Biochemist: The target is Avd, a diversity-generating retroelement protein from the bacterial candidate phyla. What is the site like?

Structural biologist: It is mostly helical, with glutamates and lysines set among hydrophobic side chains. All structures and effects here come from computation, not from experiment.

Biochemist: The target sequence is: MERAEVPILKKTIELYKTYYNFLELFPKKDKYALGAKCEEYIIAVLELLLETSYLPKEAKRPILLAANNKFETLKIFIRVLRELKILDQKKYLTLQTTIQEIGRMFGGWIKTL

The starting antibody Fv, numbered sequentially along each chain, is: VH: QVQLQESGGGLVNLGGSMTLSCVASGFTFDNYIMSWVRQTPEKTLELVAAIRSPTGVAYYPDTLKGRVTISRDNAKKTLYLQMSSLNFEDTALYYCARFRSLRPESTYWGQGTTVTVSS VL: DIELTQSPPSLPVSLGDQVSISCRSSQSLLDRFGDNSLHWYLQKPGQSPKLVIYKASNRASGVPDRFSGSGSGTDFTLKISRVAAEDLGLYFCSQLLQYPYTFGSGTKLEIK

Folding the sequences together gives this model.
């Protein structure tokens, strides 16, 4: 496994666990609407990252770029959850700390491929 | 509502070829790995192929590699399975499936389309 | 590939019986989240498989509490405490830990 793969996967797992716990607390209408959409994107990113472990280095780049693109979309939806006050400021900042770390890891890893 | 609708099955001669289709609705198709699973007359379930999105990277079991091709058209929300050099072991009910390992309760199966290989 | 060994292949029962179905994996099914990627399906005649138990022990939505799942790692059990007519059919265990996803050979739950 390439050096960057383990840290980004670990942080994305952390993001999913944190978001999953917050999602459980959403009002029912939001949980099954925008809340579920955000979870869908986190899982899609995780699935792409997990699959890179099966692939030779030259095949990883397209998958990593796809994962990063979905991650950028996720960031927008998380911001919308904050703007709609479905996430309070503390929960939003908790997610943002992890999101920013993952973003730096995507940038670093894509650069080495 | 998530829906998966297969088509394209039927009777096919030994050694022949065919293409199955699955039309999906009710979810963001390009966020999901899509799969074909078949059920033999003995009721055994087997993964036939899976395909990631948006890259189109595919998985095939070793026993089927070289004679099946999975593909997807994300604009049409349609999954395809092309099979060639069909033999009697390919007779089965073919399901389109959406698996999600972290949320297995959100797995969906179509109704299936039957492929019958005859001589 | 991860092999799932399911037993028994057939379970003739009377309504109201308690039954158990076993599924044994060739390797651990614990994932990186600490969950067992072992799931149980029921397939009634003419229908697609329907999830009954997921992640070894969680009941799917709408599944009665007479269904329970247990086990960890490599050995898993599905129990039905009072078999009802709607419980009859073909049961499969399945793993979604890694490709290829694999399935047990099935257990047919049927009336004696």
């Amino acid at each position: 496994m390439e050096r960057a793969e383990v840290p980004i996967l670990k942080k994305t797992i952390e993001l999913y666990k944190t978001y999953y716990n917050f999602l459980e607390l959403f009002p029912k209408k939001d949980k099954y609407a925008l809340g579920a959409k955000c979870e869908e994107y986190i899982i899609a990113v995780l699935e792409l990252l997990l699959e890179t472990s099966y692939l030779p280095k030259e095949a990883k780049r397209p998958i990593l770029l796809a994962a990063n693109n979905k991650f950028e979309t996720l960031k927008i939806f998380i911001r919308v959850l904050r703007e709609l006050k479905i996430l309070d400021q503390k929960k939003y900042l908790t997610l943002q700390t992890t999101i920013q770390e993952i973003g730096r890891m995507f940038g670093g890893w894509i650069k080495t491929l | 509502q998530v829906q998966l609708q297969e088509s394209g099955g039927g009777l096919v001669n030994l050694g022949g070829s065919m293409t199955l289709s699955c039309v999906a609705s009710g979810f963001t198709f390009d966020n999901y790995i899509m799969s074909w699973v078949r059920q033999t007359p003995e009721k055994t379930l087997e993964l036939v192929a899976a395909i990631r999105s948006p890259t189109g990277v595919a998985y095939y079991p070793d026993t089927l590699k070289g004679r099946v091709t999975i593909s997807r058209d994300n604009a049409k929300k349609t999954l395809y399975l092309q099979m060639s050099s069909l033999n009697f072991e390919d007779t089965a009910l073919y399901y389109c499936a959406r698996f999600r390992s972290l949320r297995p309760e959100s797995t969906y199966w179509g109704q299936g389309t039957t492929v019958t290989v005859s001589s | 590939d991860i092999e799932l060994t399911q037993s028994p292949p057939s379970l003739p029962v009377s309504l109201g019986d308690q039954v158990s179905i076993s599924c044994r994996s060739s390797q651990s099914l614990l994932d990186r989240f600490g969950d067992n990627s072992l799931h149980w399906y029921l397939q009634k005649p003419g229908q697609s498989p329907k999830l009954v138990i997921y992640k070894a022990s969680n009941r799917a939505s709408g599944v009665p509490d007479r269904f329970s799942g247990s086990g960890s790692g490599t050995d898993f059990t599905l129990k039905i405490s009072r078999v009802a007519a709607e419980d009859l059919g073909l049961y499969f265990c399945s793993q979604l830990l890694q490709y290829p996803y694999t399935f047990g050979s099935g257990t047919k739950l049927e009336i004696k």

The first variant is VH S101T + VL R32Y + VL Y99F. What do the original residues touch?

Structural biologist: VL R32 rests against target I13, while the other two have no stable contact. The calculation disfavors this variant. The antibody shifts, with VL Y32 reaching target M1, L9, I13 and L50, VL F99 meeting Y54, and the VH T101 backbone hydrogen-bonding to E47. VH T28 loses its hydrogen bond to target K37, so the shift may cost more than it brings.

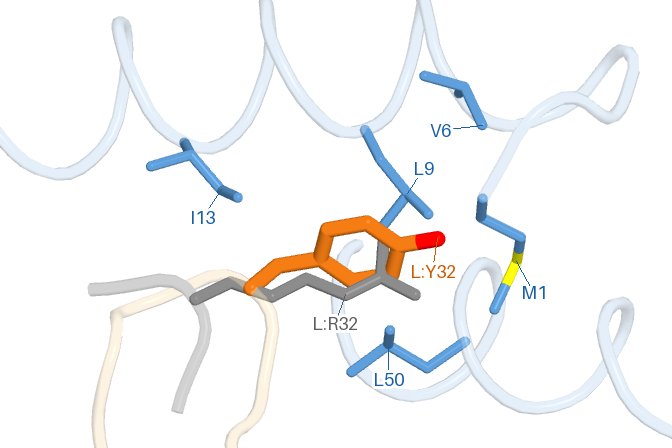
VL R32Y near target L9, I13 and L50, with the old side chain gray, the new one orange and target residues blue. These views use one predicted model apiece and draw its polar contacts as dashes; the description keeps to bonds found in a majority of the models.

Biochemist: What about VL F33R, in CDR-L1?

Structural biologist: The phenylalanine lies across target I13, Y16 and K17. Predicted affinity falls. Arginine only grazes Y16, probably because a flexible, charged side chain covers this largely nonpolar patch poorly, especially beside a lysine.

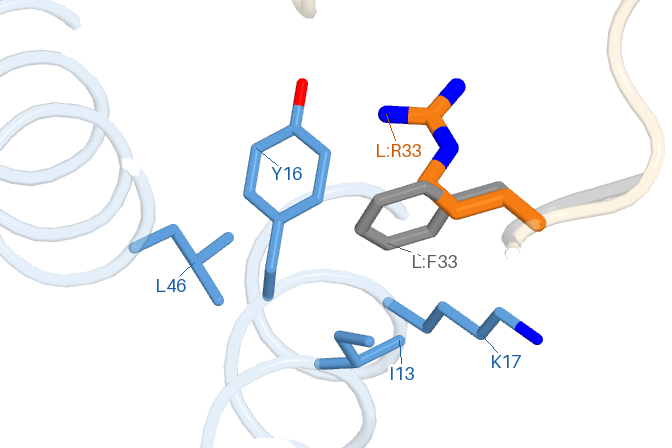
VL F33R with target I13, Y16, K17 and L46.

Biochemist: And VH R52Y, in CDR-H2?

Structural biologist: That arginine leans on target E51 without forming a salt bridge. Tyrosine is favored by the calculation and enters the template. It keeps the contact and adds a hydrogen bond to E51, the likely source of the gain, while VH V57 reaches target L55.

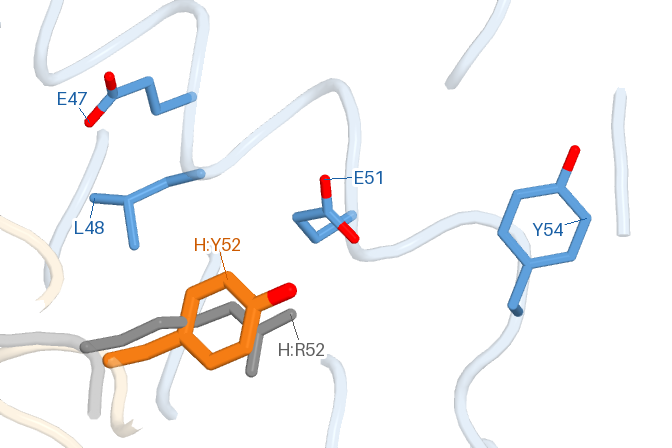
VH R52Y with target E47, L48, E51 and Y54.

Biochemist: How does VL R32Y do alone?

Structural biologist: In this template, the arginine in CDR-L1 touches target I13 and L50. Predicted affinity falls sharply. Tyrosine keeps both and adds L9, but VH T28, D30 and N31 lose hydrogen bonds to target K37, K70 and E40, respectively. Accommodating the ring seems to disturb the distant CDR-H1.

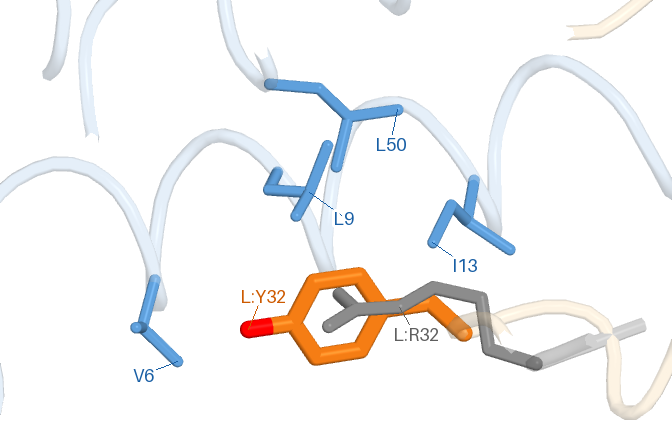
VL R32Y with target V6, L9, I13 and L50.

Biochemist: Suppose VH Y52F removes just the hydroxyl.

Structural biologist: The tyrosine both contacts and hydrogen-bonds to target E51. Phenylalanine is strongly disfavored, and the complex cannot be modelled reliably. This suggests that the position needs a hydrogen-bond donor facing the glutamate.

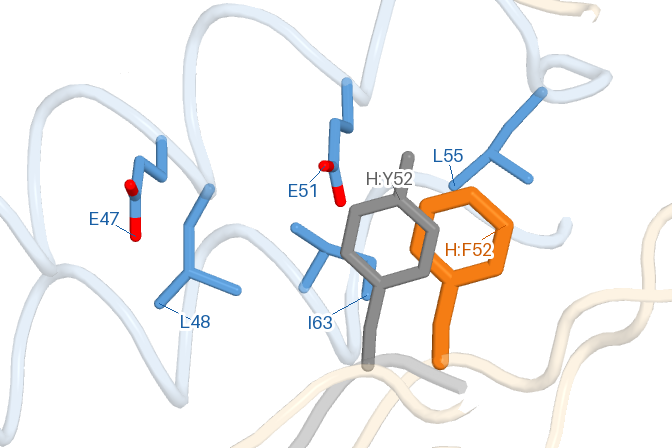
VH Y52F with target E47, L48, E51, L55 and I63.

Biochemist: Next is VH Y52R + VH S106Q + VL Y99F.

Structural biologist: VH Y52 has its bond to target E51, which VL Y99 also touches here, and VH S106 has no lasting contact. Predicted affinity rises, and all three replacements are carried forward. The restored arginine now forms a salt bridge with E51 and a hydrogen bond to the E47 backbone. Neither VH Q106 nor VL F99 holds a steady contact. They may help position the arginine indirectly, but their contributions cannot be separated.

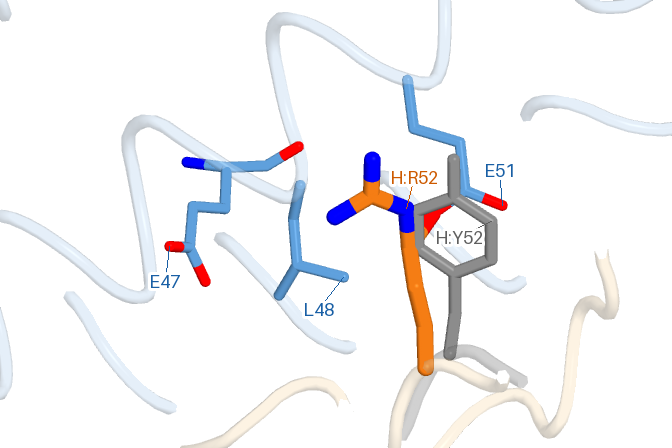
VH Y52R with target E47, L48 and E51.

Biochemist: What happens with VH N31L + VH I33V + VH R52N?

Structural biologist: VH N31 hydrogen-bonds to target E40 and K70 and sits against Y41 and A44. VH I33 touches E47, and VH R52 makes the salt bridge. The calculation heavily disfavors the combination. Leucine keeps the same neighbors without the hydrogen bonds, while valine and asparagine only brush the target. Lost polar pairing is a plausible cause, though no single replacement can be blamed.

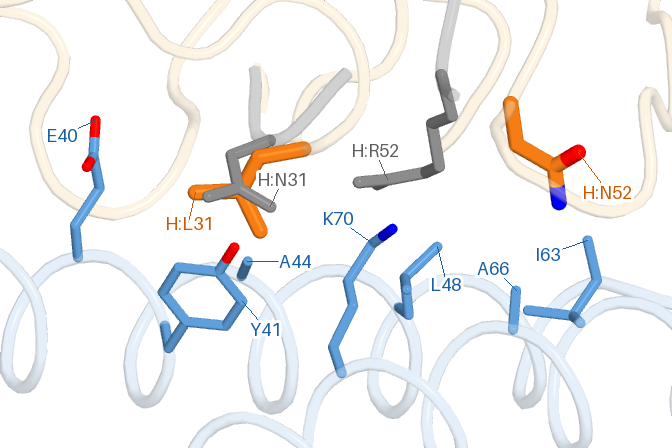
VH N31L and VH R52N with target E40, Y41, A44, L48, I63, A66 and K70.

Biochemist: And VH S101T by itself, in CDR-H3?

Structural biologist: The serine has no consistent partner on the target. With threonine, predicted affinity drops. It makes only a glancing contact with target E47, so the contacts offer no clear explanation.

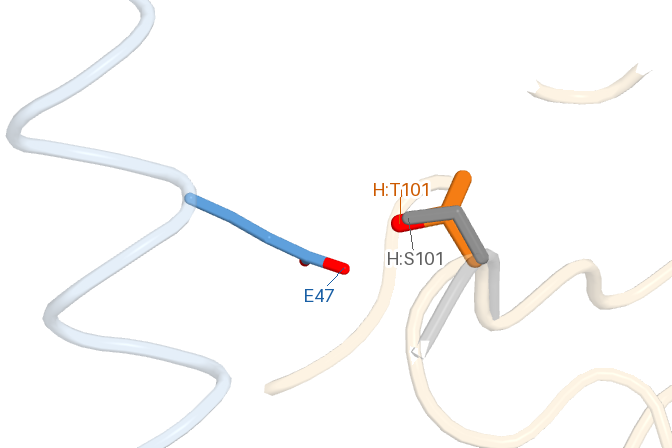
VH S101T with target E47.

Biochemist: Consider VH T28Y + VH Y32F + VH L102M.

Structural biologist: VH T28 and Y32 hydrogen-bond to target K37 and E40, respectively, and VH L102 nestles against Y16 and I43. This variant is strongly disfavored. No dependable binding arrangement emerges, so I cannot describe new contacts. Removing the small hydroxyl side chain at 28 and the hydroxyl at 32 could undermine CDR-H1, but methionine may contribute too.

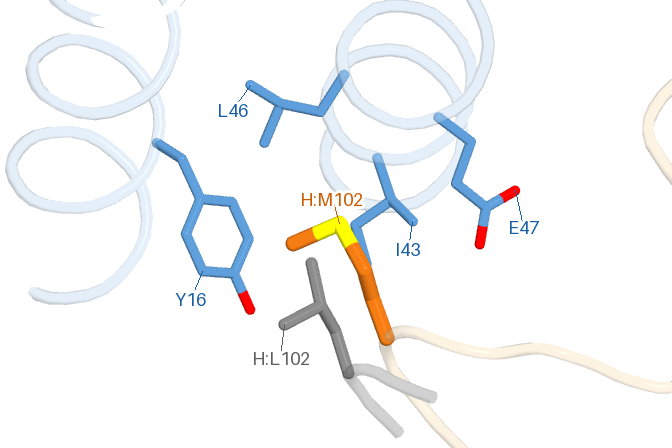
VH L102M with target Y16, I43, L46 and E47.

Biochemist: What if VL F33L puts a different hydrophobic residue in CDR-L1?

Structural biologist: The ring there still covers target I13, Y16 and K17. Predicted affinity falls steeply. Leucine touches the same residues, but VH R52 loses its bond to the target E47 backbone and VH T55 leaves P62. Taken with the arginine result, this suggests that the ring's broad, flat shape matters beyond its hydrophobicity.

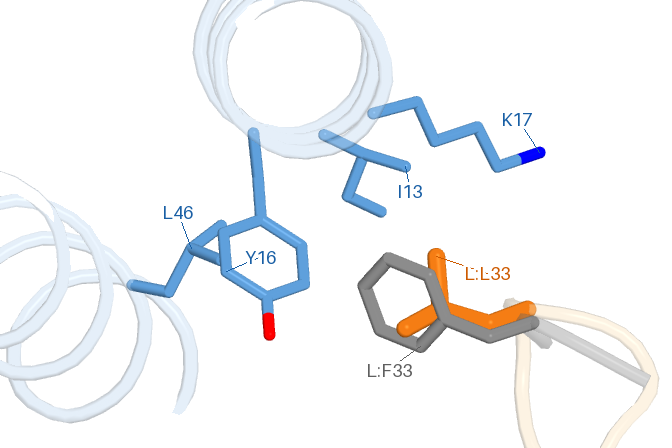
VL F33L with target I13, Y16, K17 and L46.

Biochemist: How about VH P54A, in CDR-H2?

Structural biologist: The proline sits against target A66. The calculation favors alanine, which joins the template. It contacts target L48 instead, although VH T55 gives up P62. A small residue without proline's backbone constraint may let the loop settle more comfortably.

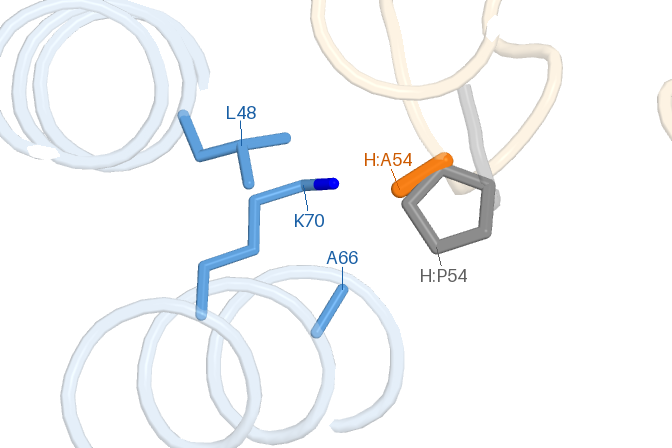
VH P54A with target L48, A66 and K70.

Biochemist: Then VH Y32L + VH S53N + VH R103S?

Structural biologist: VH Y32 hydrogen-bonds to target E40, and VH S53 skims L48. VH R103 lies against Y20 and forms a salt bridge with E39. There is a large fall in predicted affinity, and the antibody's placement becomes uncertain. Removing the partners of two neighboring glutamates is a likely reason, though the individual effects are unknown.

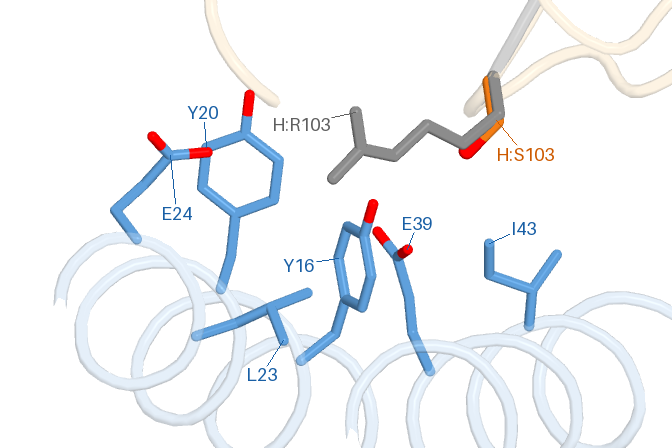
VH R103S, laid onto the template's pose, with target Y16, Y20, L23, E24, E39 and I43.

Biochemist: What does VH S53Y do?

Structural biologist: That CDR-H2 serine is only just in reach of target L48. Tyrosine is disfavored by the calculation, even though it contacts target A44, E47 and L48 and hydrogen-bonds to E47. Those contacts do not explain the result, though the bulk could crowd the loop.

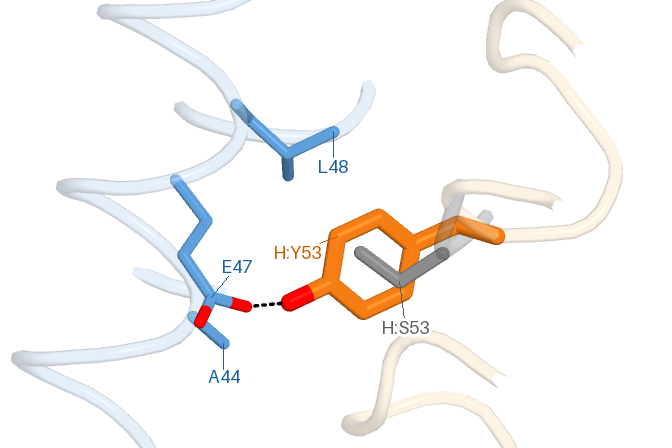
VH S53Y with target A44, E47 and L48.

Biochemist: And VH T28I + VH I33L + VL R32Y?

Structural biologist: VH T28 bonds to target K37, VH I33 touches E47, and VL R32 touches I13. Predicted affinity falls. VH I28 has no stable contact, VH L33 merely grazes target E51, and VL Y32 adds L9. The antibody shifts, breaking the bonds from VH D30 to K70 and from VH N31 to E40. Every variant with VL R32Y loses CDR-H1 bonds, which hints at a shared cause.

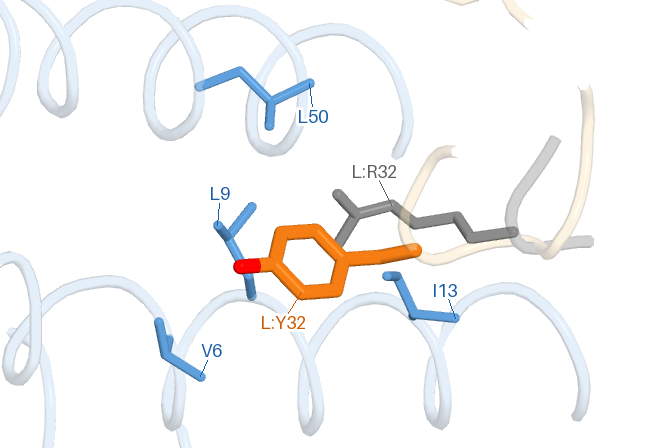
VL R32Y with target V6, L9, I13 and L50.

Biochemist: Which design comes out best overall?

Structural biologist: The template with VH P54A + VH S106Q + VL Y99F, which has its original arginine back at VH 52. Its predicted affinity is far above the start's, and its interface is modelled with confidence.

Its sequence is: VH: QVQLQESGGGLVNLGGSMTLSCVASGFTFDNYIMSWVRQTPEKTLELVAAIRSATGVAYYPDTLKGRVTISRDNAKKTLYLQMSSLNFEDTALYYCARFRSLRPEQTYWGQGTTVTVSS VL: DIELTQSPPSLPVSLGDQVSISCRSSQSLLDRFGDNSLHWYLQKPGQSPKLVIYKASNRASGVPDRFSGSGSGTDFTLKISRVAAEDLGLYFCSQLLQFPYTFGSGTKLEIK

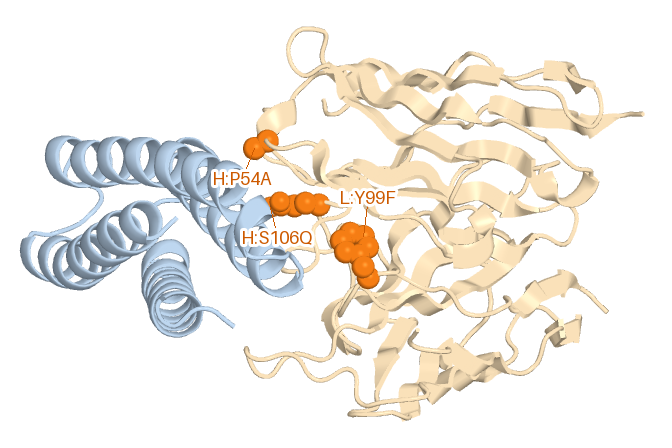
The final complex, with the target pale blue, the antibody pale orange and side chains that differ from the start as orange spheres.

Biochemist: So what does this target want from a binder?

Structural biologist: The predictions favor polar partners for its charged residues. In CDR-H1, VH T28 pairs with target K37, D30 with K70, N31 with E40 and K70, and Y32 with E40. VH R103, R100 and R52 form salt bridges with target E39, E47 and E51, respectively. Position 52 appears to need a donor that reaches E51, as arginine or tyrosine can. Several of these roles rest on modelled contacts or combined replacements, so they are less certain.

For the nonpolar surface, the predictions favor an aromatic ring at VL 33 over target I13, Y16 and K17, and a small alanine at VH 54 beside L48. VH L102 covers target Y16 and I43. They argue against tyrosine at VL 32 or VH 53, threonine at VH 101, and trading established hydrogen bonds for extra hydrophobic contact.